Engineer: The target is the N-terminal Ras-GEF domain of the Son of sevenless homolog from Caenorhabditis elegans, and the site is a mostly helical surface. The binder is a nanobody, numbered sequentially rather than by an antibody scheme.

Target sequence: GIPVIKCGTVLKLIERLTYHSYTDSKYILTFLISYRSFCTPNDLFSLLLERFNIPTPKKLQQPKQGGGPLAGRYDTVQSHGLSAISSSSCINPLCEQKFRKEFQQPIQLRVLSVINQWVKLHWYDFQCDPVLLDALELFLNRCCDPREGLSKQHKKFCKTILALIEKRV

Starting binder: EVQLVESGGGVVQPGGSLRLSCAASGFVVIPPGEYWYRQAAGIERELIARITRVNMKQYVDSVKGRFTISRDNSENTMYLQMNSLRAEDTGLYYCAKPELGRGSFEPILIWGQGTLVTVSS

A model of the two together, with the target as the first chain:
Amino acid sequence: GIPVIKCGTVLKLIERLTYHSYTDSKYILTFLISYRSFCTPNDLFSLLLERFNIPTPKKLQQPKQGGGPLAGRYDTVQSHGLSAISSSSCINPLCEQKFRKEFQQPIQLRVLSVINQWVKLHWYDFQCDPVLLDALELFLNRCCDPREGLSKQHKKFCKTILALIEKRV
Amino acid sequence: EVQLVESGGGVVQPGGSLRLSCAASGFVVIPPGEYWYRQAAGIERELIARITRVNMKQYVDSVKGRFTISRDNSENTMYLQMNSLRAEDTGLYYCAKPELGRGSFEPILIWGQGTLVTVSS
Repeated sequence: GIPVIKCGTVLKLIERLTYHSYTDSKYILTFLISYRSFCTPNDLFSLLLERFNIPTPKKLQQPKQGGGPLAGRYDTVQSHGLSAISSSSCINPLCEQKFRKEFQQPIQLRVLSVINQWVKLHWYDFQCDPVLLDALELFLNRCCDPREGLSKQHKKFCKTILALIEKRV
Repeated sequence: EVQLVESGGGVVQPGGSLRLSCAASGFVVIPPGEYWYRQAAGIERELIARITRVNMKQYVDSVKGRFTISRDNSENTMYLQMNSLRAEDTGLYYCAKPELGRGSFEPILIWGQGTLVTVSS
């Protein structure tokens, strides 16, 4: 039968795949070989983009529509500690800059690294699903939009992936 | 904000032709692909035609040679020309395009409400 993996387990695998502090290239390759045993390519793409969309803590940022199961609770329980962090430590422009540099940007670049290896080594997933491929191209082009405020490193990486896709088509 | 409206459906005899239109509003850029889907009674929607931003066209085997997808970017309108219609082409026809949600990088499909095509003698 088809193996059943709890959603929480897949999320932990994605978190390990995209750690902000380091990444293991061998782990990325191994994960991409085996992931279809527990989620679809569309599931993997969605989970990677959720990881990419880490909100800044600098403001009373509302969780996205359908945010994680704890999003509302952080606003109302001892998650008031998270609200205090958001309101006090992240109003300072230097604190926000450190968060982006030390956590947000490295995680986002690791998500792009996973996507790069996915396109490079497992092209069949996109070749067989043109709607998924279109979604990927839409995401990458948005990352290159100056209004999104992503770093030059992000934009260059996204352009590299787009060029790889263009070679394959 | 982004809206798709299909038109051109109707009742036609086998062997007849129809041209469906999909008018789009609120789009800023041409997406990488735009789609026609078909839904027959009791069946899930199926992708039947795709056109890319570079005008490459793809079809499922059941409609190849009979249906033609096209796009007029000056009018923000996509078309499906349906020739040699058969009873099995009866169904609700939808256009769809990918779009990014507000404040998110996650793409979703934007759908029209559908236009009904009935092929019967």

Analyst: All structures and binding outcomes here are computed predictions, not measurements. The binder's CDR3 lies against target Leu138 and Arg142, with its Phe105 reaching a patch around target Phe52 and Phe139. Binder Tyr35 and Arg50 make polar contacts with target Asp134. This design is our first incumbent, meaning the best so far.

Engineer: How does the P32Y+G33A variant fare against it?

Analyst: About equally in the prediction, so the incumbent stays. In CDR1, Tyr32 keeps proline's contacts with target Asp134, Glu137 and Leu138 and adds hydrogen bonds, while Ala33 rests on Asp134, which glycine only grazes. CDR3 trades some contacts for others, which may offset any benefit.

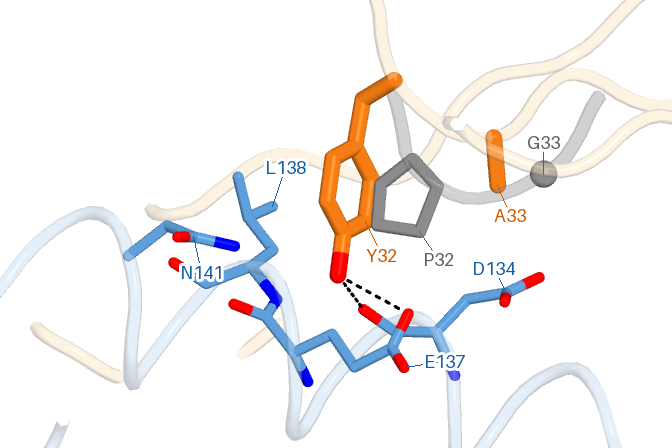
P32Y+G33A is shown with old side chains gray, new ones orange, and target Asp134, Glu137, Leu138 and Asn141 blue. Throughout, dashed lines are the polar contacts of just the one model drawn; some don't hold up in repeat predictions, and the text doesn't count them.

Engineer: Would P32H+G33K be worth keeping?

Analyst: No, predicted binding declines sharply. Proline's fit against target Asp134, Glu137 and Leu138 gives way to a complex that cannot be placed reliably. Nearby acidic residues seem insufficient reason to put histidine and lysine here.

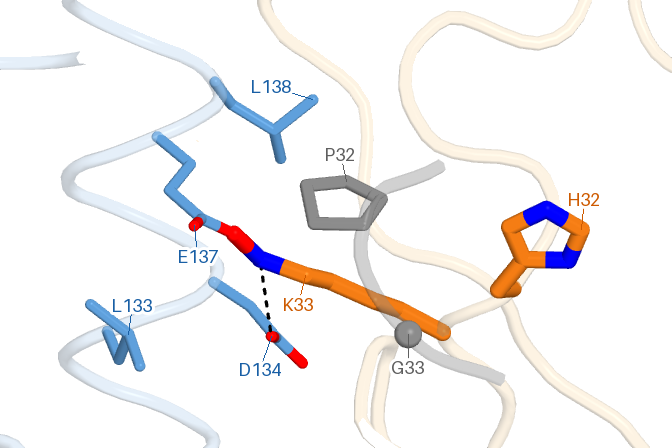
P32H+G33K is shown with target Leu133, Asp134, Glu137 and Leu138.

Engineer: How does L100Y+L109W stack up?

Analyst: Far behind the incumbent in predicted binding. In CDR3, Leu100 lies against target Leu138 and Arg142, and Leu109 brushes target Val131. The variant has no dependable arrangement, perhaps because one or both rings are too bulky.

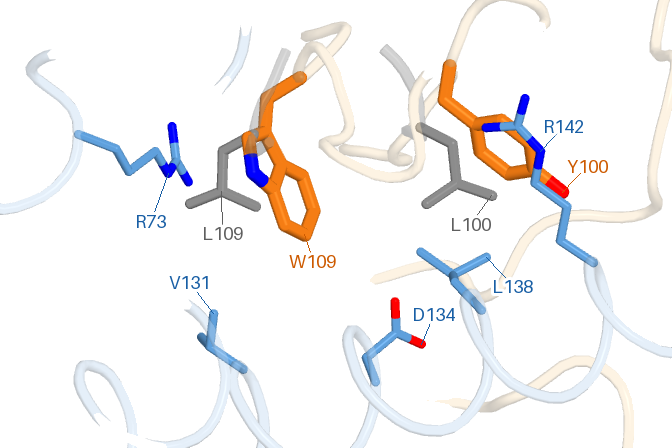
L100Y+L109W is shown with target Val131, Asp134, Leu138 and Arg142.

Engineer: Does R50S+S104N gain affinity?

Analyst: No, predicted affinity falls steeply, and the binding geometry becomes uncertain. Arg50 in CDR2 touches target Pro130 and forms a salt bridge with Asp134, while Ser104 in CDR3 makes a backbone hydrogen bond to target Arg142. Losing the salt bridge is a plausible cause, but neither replacement is isolated.

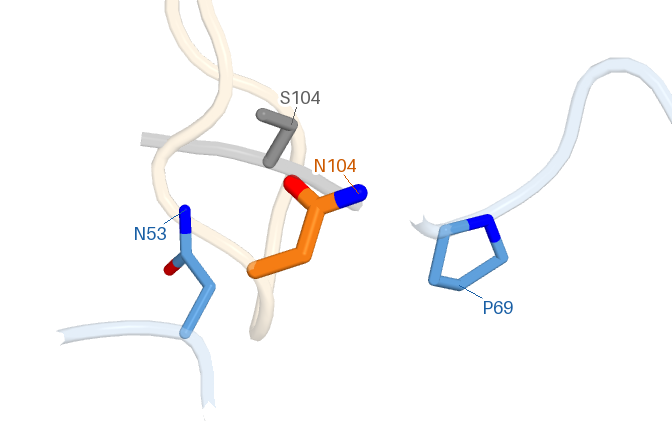
S104N is shown with target Asn53 and Pro69.

Engineer: Predict the effect of L100I on complex formation.

Analyst: It is predicted to be favoured, and this variant becomes the incumbent. Ile100 keeps leucine's contacts with target Leu138 and Arg142 and adds a backbone hydrogen bond to Arg142. Branching nearer the backbone may steady the loop, although binder Pro32 loses target Leu138 and binder Glu106 loses its hydrogen bond to target Ser46.

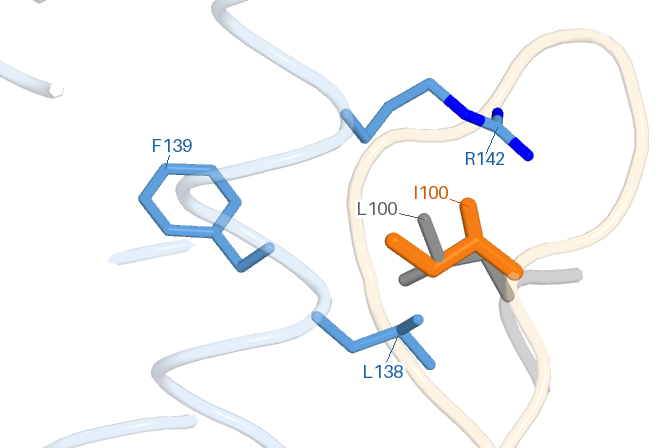
L100I is shown with target Leu138, Phe139 and Arg142.

Engineer: Is I100F+F105I a downgrade from that incumbent?

Analyst: Yes, a large predicted downgrade, with no trustworthy placement. It alters both Ile100 and Phe105, whose ring sits among target Phe52, Phe139, Cys143 and Leu150. Swapping the two side chains preserves overall hydrophobicity, which suggests that shape matters at one or both positions.

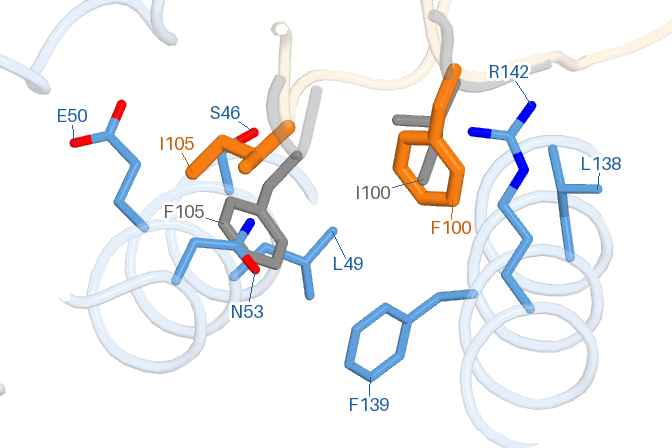
I100F+F105I is shown with the old binder overlaid on the new pose, near target Leu49, Leu138, Phe139 and Arg142.

Engineer: How does F105L+P107Y fare?

Analyst: Far worse in the prediction. Besides removing the Phe105 ring, it replaces CDR3's Pro107, which fits against target Phe45, Ala135 and Phe139. Tyrosine might crowd that surface or loosen the loop, but the new complex is too uncertain to tell.

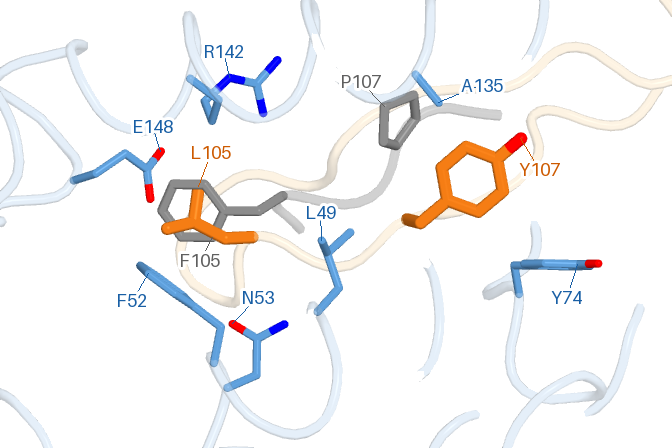
F105L+P107Y is shown with target Leu49, Phe52, Ala135 and Arg142.

Engineer: Would P32S be worth adopting?

Analyst: No, predicted binding declines. Pro32 rests on target Asp134 and Glu137, whereas Ser32 meets Leu138 with the binder sitting differently. Since the tyrosine variant holds level, proline seems dispensable, but serine may offer too little packing surface in its place.

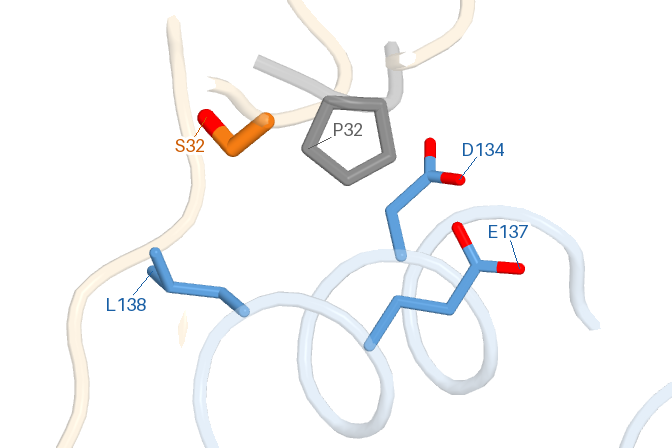
P32S is shown with target Asp134, Glu137 and Leu138.

Engineer: Where does V54P+E106Q stand against the incumbent?

Analyst: Slightly ahead in predicted binding, so both replacements carry forward. Position 54 in CDR2 has no lasting target contact either way, and Gln106 in CDR3 touches target Leu49 just as glutamate does. Target Leu138 gains binder Val29 and Pro32 but loses Ile100. Removing a negative charge near target Glu50 might help, though neither replacement can claim the credit.

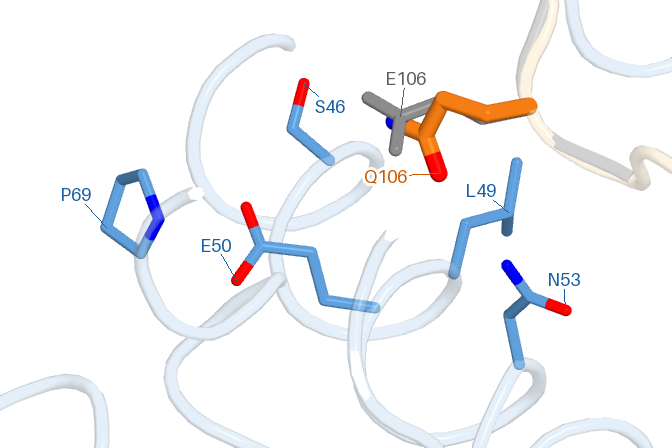
E106Q is shown with target Ser46, Leu49, Glu50 and Asn53.

Engineer: Is F105H a gain-of-affinity replacement?

Analyst: No, predicted affinity is about unchanged, and the incumbent stays. His105 retains target Phe52 and Phe139, gives up packing against Arg142, Cys143 and Leu150, and hydrogen-bonds to Asn53 and Glu148. The smaller, polar ring appears to trade hydrophobic contact evenly for hydrogen bonds.

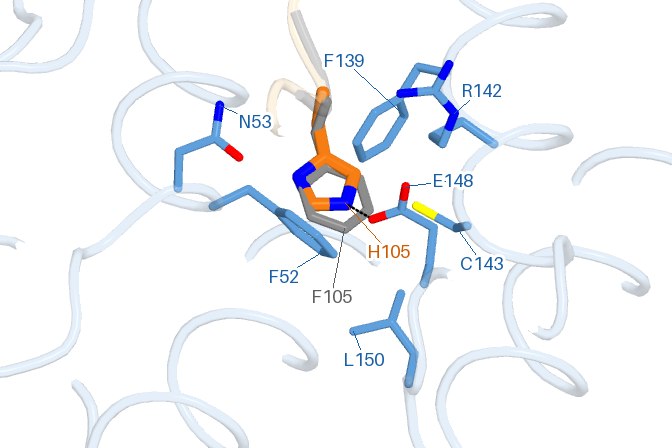
F105H is shown with target Phe52, Asn53, Phe139 and Glu148.

Engineer: What should S104T+Q106E do to complex formation?

Analyst: It is predicted to leave it essentially unaffected, so neither is kept. Thr104 preserves serine's backbone hydrogen bond to target Arg142. Glu106 loses glutamine's contact with target Leu49 and sits near the like-charged Glu50, so any repulsion there seems mild or compensated.

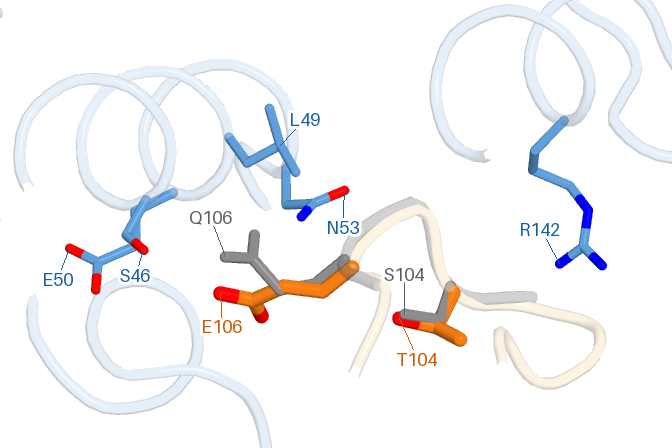
S104T+Q106E is shown with target Leu49, Glu50 and Arg142.

Engineer: Should Q106H+L109M count as a downgrade?

Analyst: No, it is a lateral move in the prediction, and the incumbent stands. His106 adds target Ser46 to the Leu49 contact, while Met109, like leucine, only skims target Val131. Contacts around target Leu138 reshuffle without evident benefit.

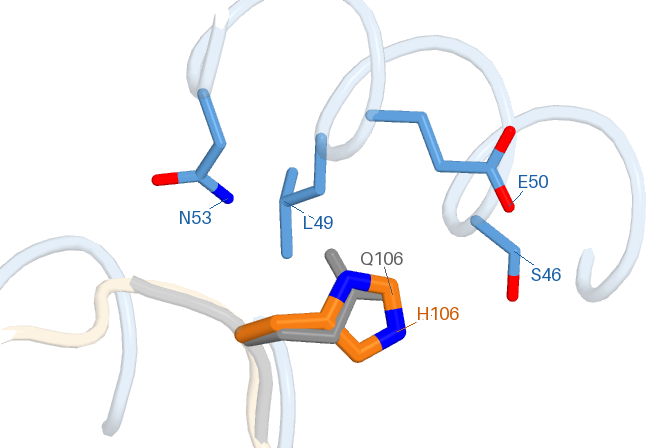
Q106H is shown with target Ser46, Leu49, Glu50 and Asn53.

Engineer: Briefly, how does V29I+F105H fare?

Analyst: Worse, by the prediction. His105 again hydrogen-bonds to target Asn53 and Glu148, and Ile29 in CDR1 touches target Leu138 as valine does. Because F105H alone is level, V29I is the likely cost in this pairing, though the contacts do not show why.

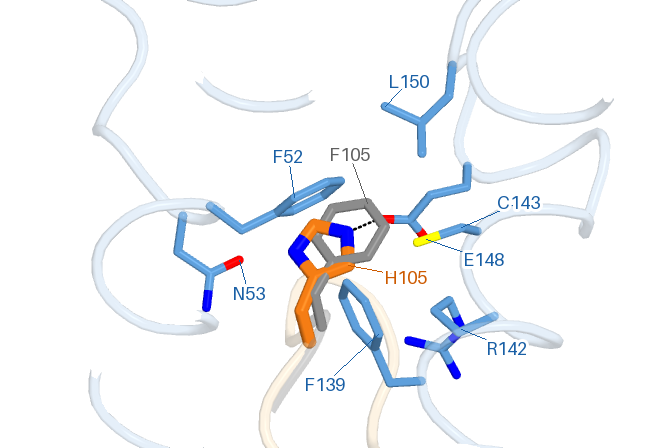
F105H is shown with target Phe52, Asn53, Phe139 and Glu148.

Engineer: Would R102P+F105H be worth keeping?

Analyst: Not especially; predicted binding barely changes, so it is set aside. Arg102 in CDR3 lies near the similarly positive target Arg147, whereas Pro102 just grazes target Arg142. His105 makes its familiar hydrogen bonds. Any relief of repulsion may be cancelled as binder Gly101 and Ser104 lose their backbone hydrogen bonds to Arg142.

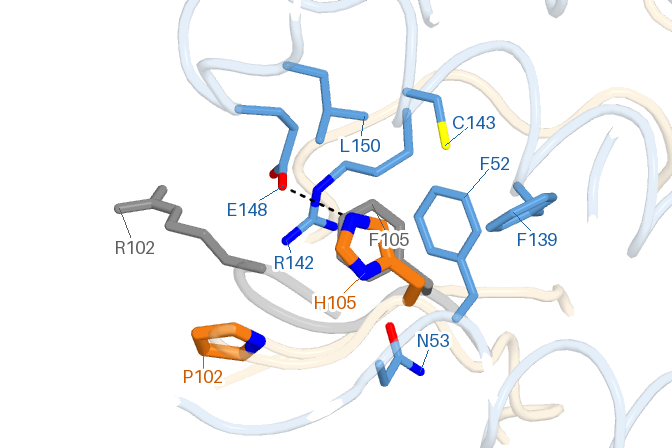
R102P+F105H is shown with target Phe52, Asn53, Arg142 and Glu148.

Engineer: How does G33Y+G101E stack up?

Analyst: Behind the incumbent in modelled binding. Unlike glycine, Tyr33 spreads over target Asp134, Glu137 and Leu138 and hydrogen-bonds to Glu137, but binder Val29 and Pro32 lose contacts there. Glu101 also lacks glycine's backbone hydrogen bond to target Arg142. Either glycine may be useful for its smallness or flexibility.

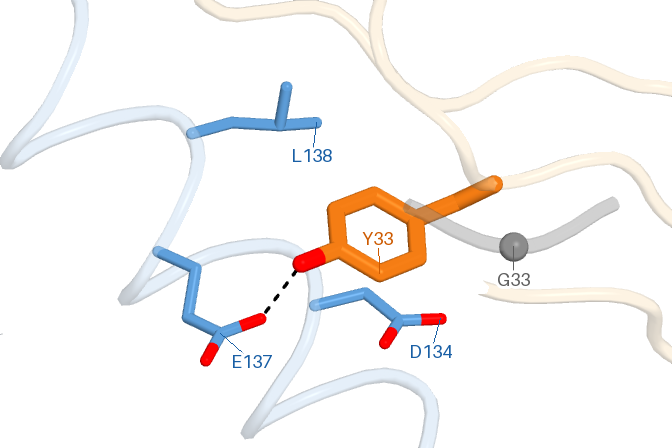
G33Y is shown with target Asp134, Glu137 and Leu138.

Engineer: Does E99D+F105H gain affinity?

Analyst: Yes, predicted affinity improves, making this the incumbent. In CDR3, Glu99 hardly reaches target Leu138, whereas Asp99 forms a salt bridge with target Arg142. The binder shifts: His105 leaves the patch Phe105 occupies for target Ser46, Leu49 and Glu50, with a backbone hydrogen bond to Ser46. Binder Ile100 leaves Arg142 and gains target Phe45, a more hydrophobic partner.

Since F105H alone is level, E99D appears to make the difference, though it may need His105 alongside it. Glu99 also pairs with Arg142 in variants that bring no gain, so the benefit may lie in the geometry that the shorter acid allows.

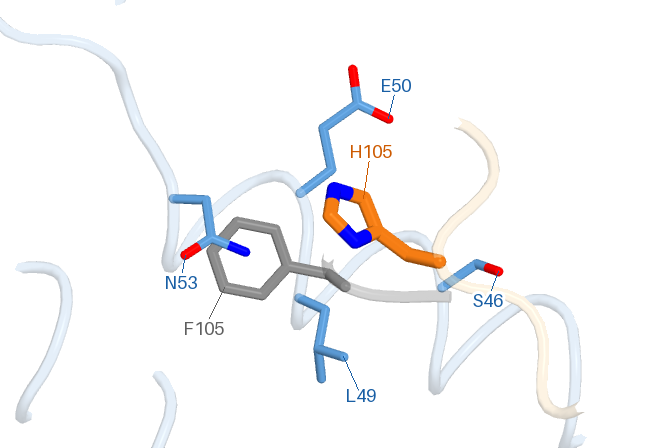
F105H is shown with the old binder overlaid on the new pose, beside target Ser46, Leu49, Glu50 and Asn53.

Engineer: Predict the effect of S104T on complex formation.

Analyst: It is expected to be about unaffected, so serine stays. Either residue makes a backbone hydrogen bond, now to target Ser46, which may explain the tolerance. Binder Arg53 gains a salt bridge with target Glu166, among other additions, while binder Tyr35 loses target Pro130 and Val131.

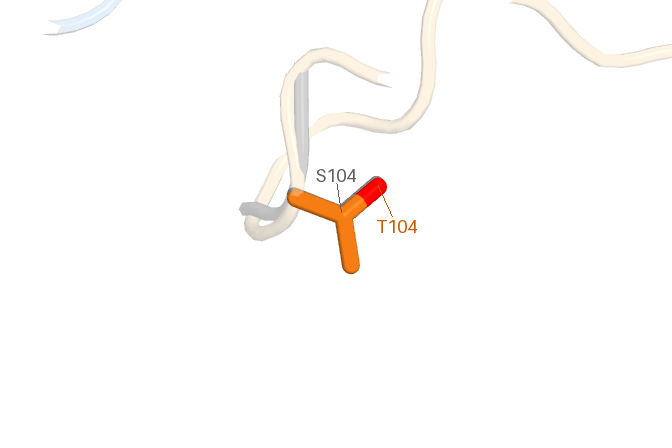
S104T is shown with no target residue near enough to draw.

Engineer: Which design is best overall?

Analyst: The one carrying V54P+E99D+L100I+F105H+E106Q. It is predicted to bind far better than the start, with a confidently modelled interface.

Final binder: EVQLVESGGGVVQPGGSLRLSCAASGFVVIPPGEYWYRQAAGIERELIARITRPNMKQYVDSVKGRFTISRDNSENTMYLQMNSLRAEDTGLYYCAKPDIGRGSHQPILIWGQGTLVTVSS

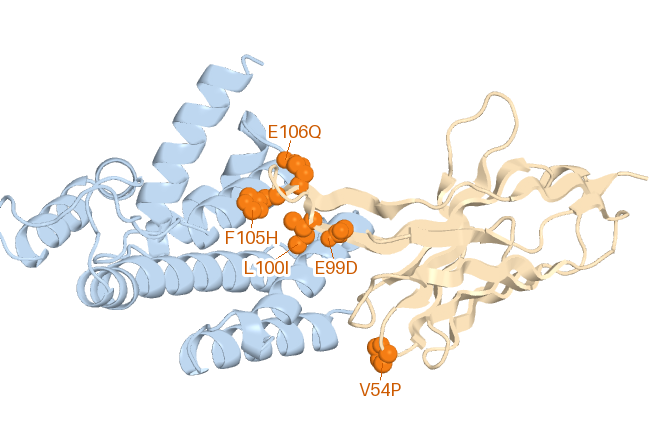
The whole final complex is shown with the target pale blue, the binder pale orange, and side chains that differ from the start as orange spheres.

Engineer: What does this target want from a binder?

Analyst: The predictions favor compact hydrophobic side chains in CDR3, bordered by polar contacts. Binder Ile100 fits against target Phe45, Leu49, Ala135 and Phe139, and binder Pro107 against target Phe45, Val131, Leu132 and Ala135. A short acid at binder position 99 pairs with target Arg142. Binder Tyr35 and Arg50 hold target Asp134, binder Arg53 pairs with target Glu137, and binder Pro32 rests against both acids.

At binder position 105 the predictions favor a ring, histidine in the best design, where it joins the neutral Gln106 around target Ser46. Position 106 is fairly tolerant, and 104 accepts serine or threonine.

They disfavor serine at binder position 32 and probably isoleucine at 29. Judging only from paired replacements, they also caution against aromatics at 100 or 107, aliphatic residues at 105, large residues at 33, and removing Arg50. Extra contacts alone are no assurance of better predicted binding.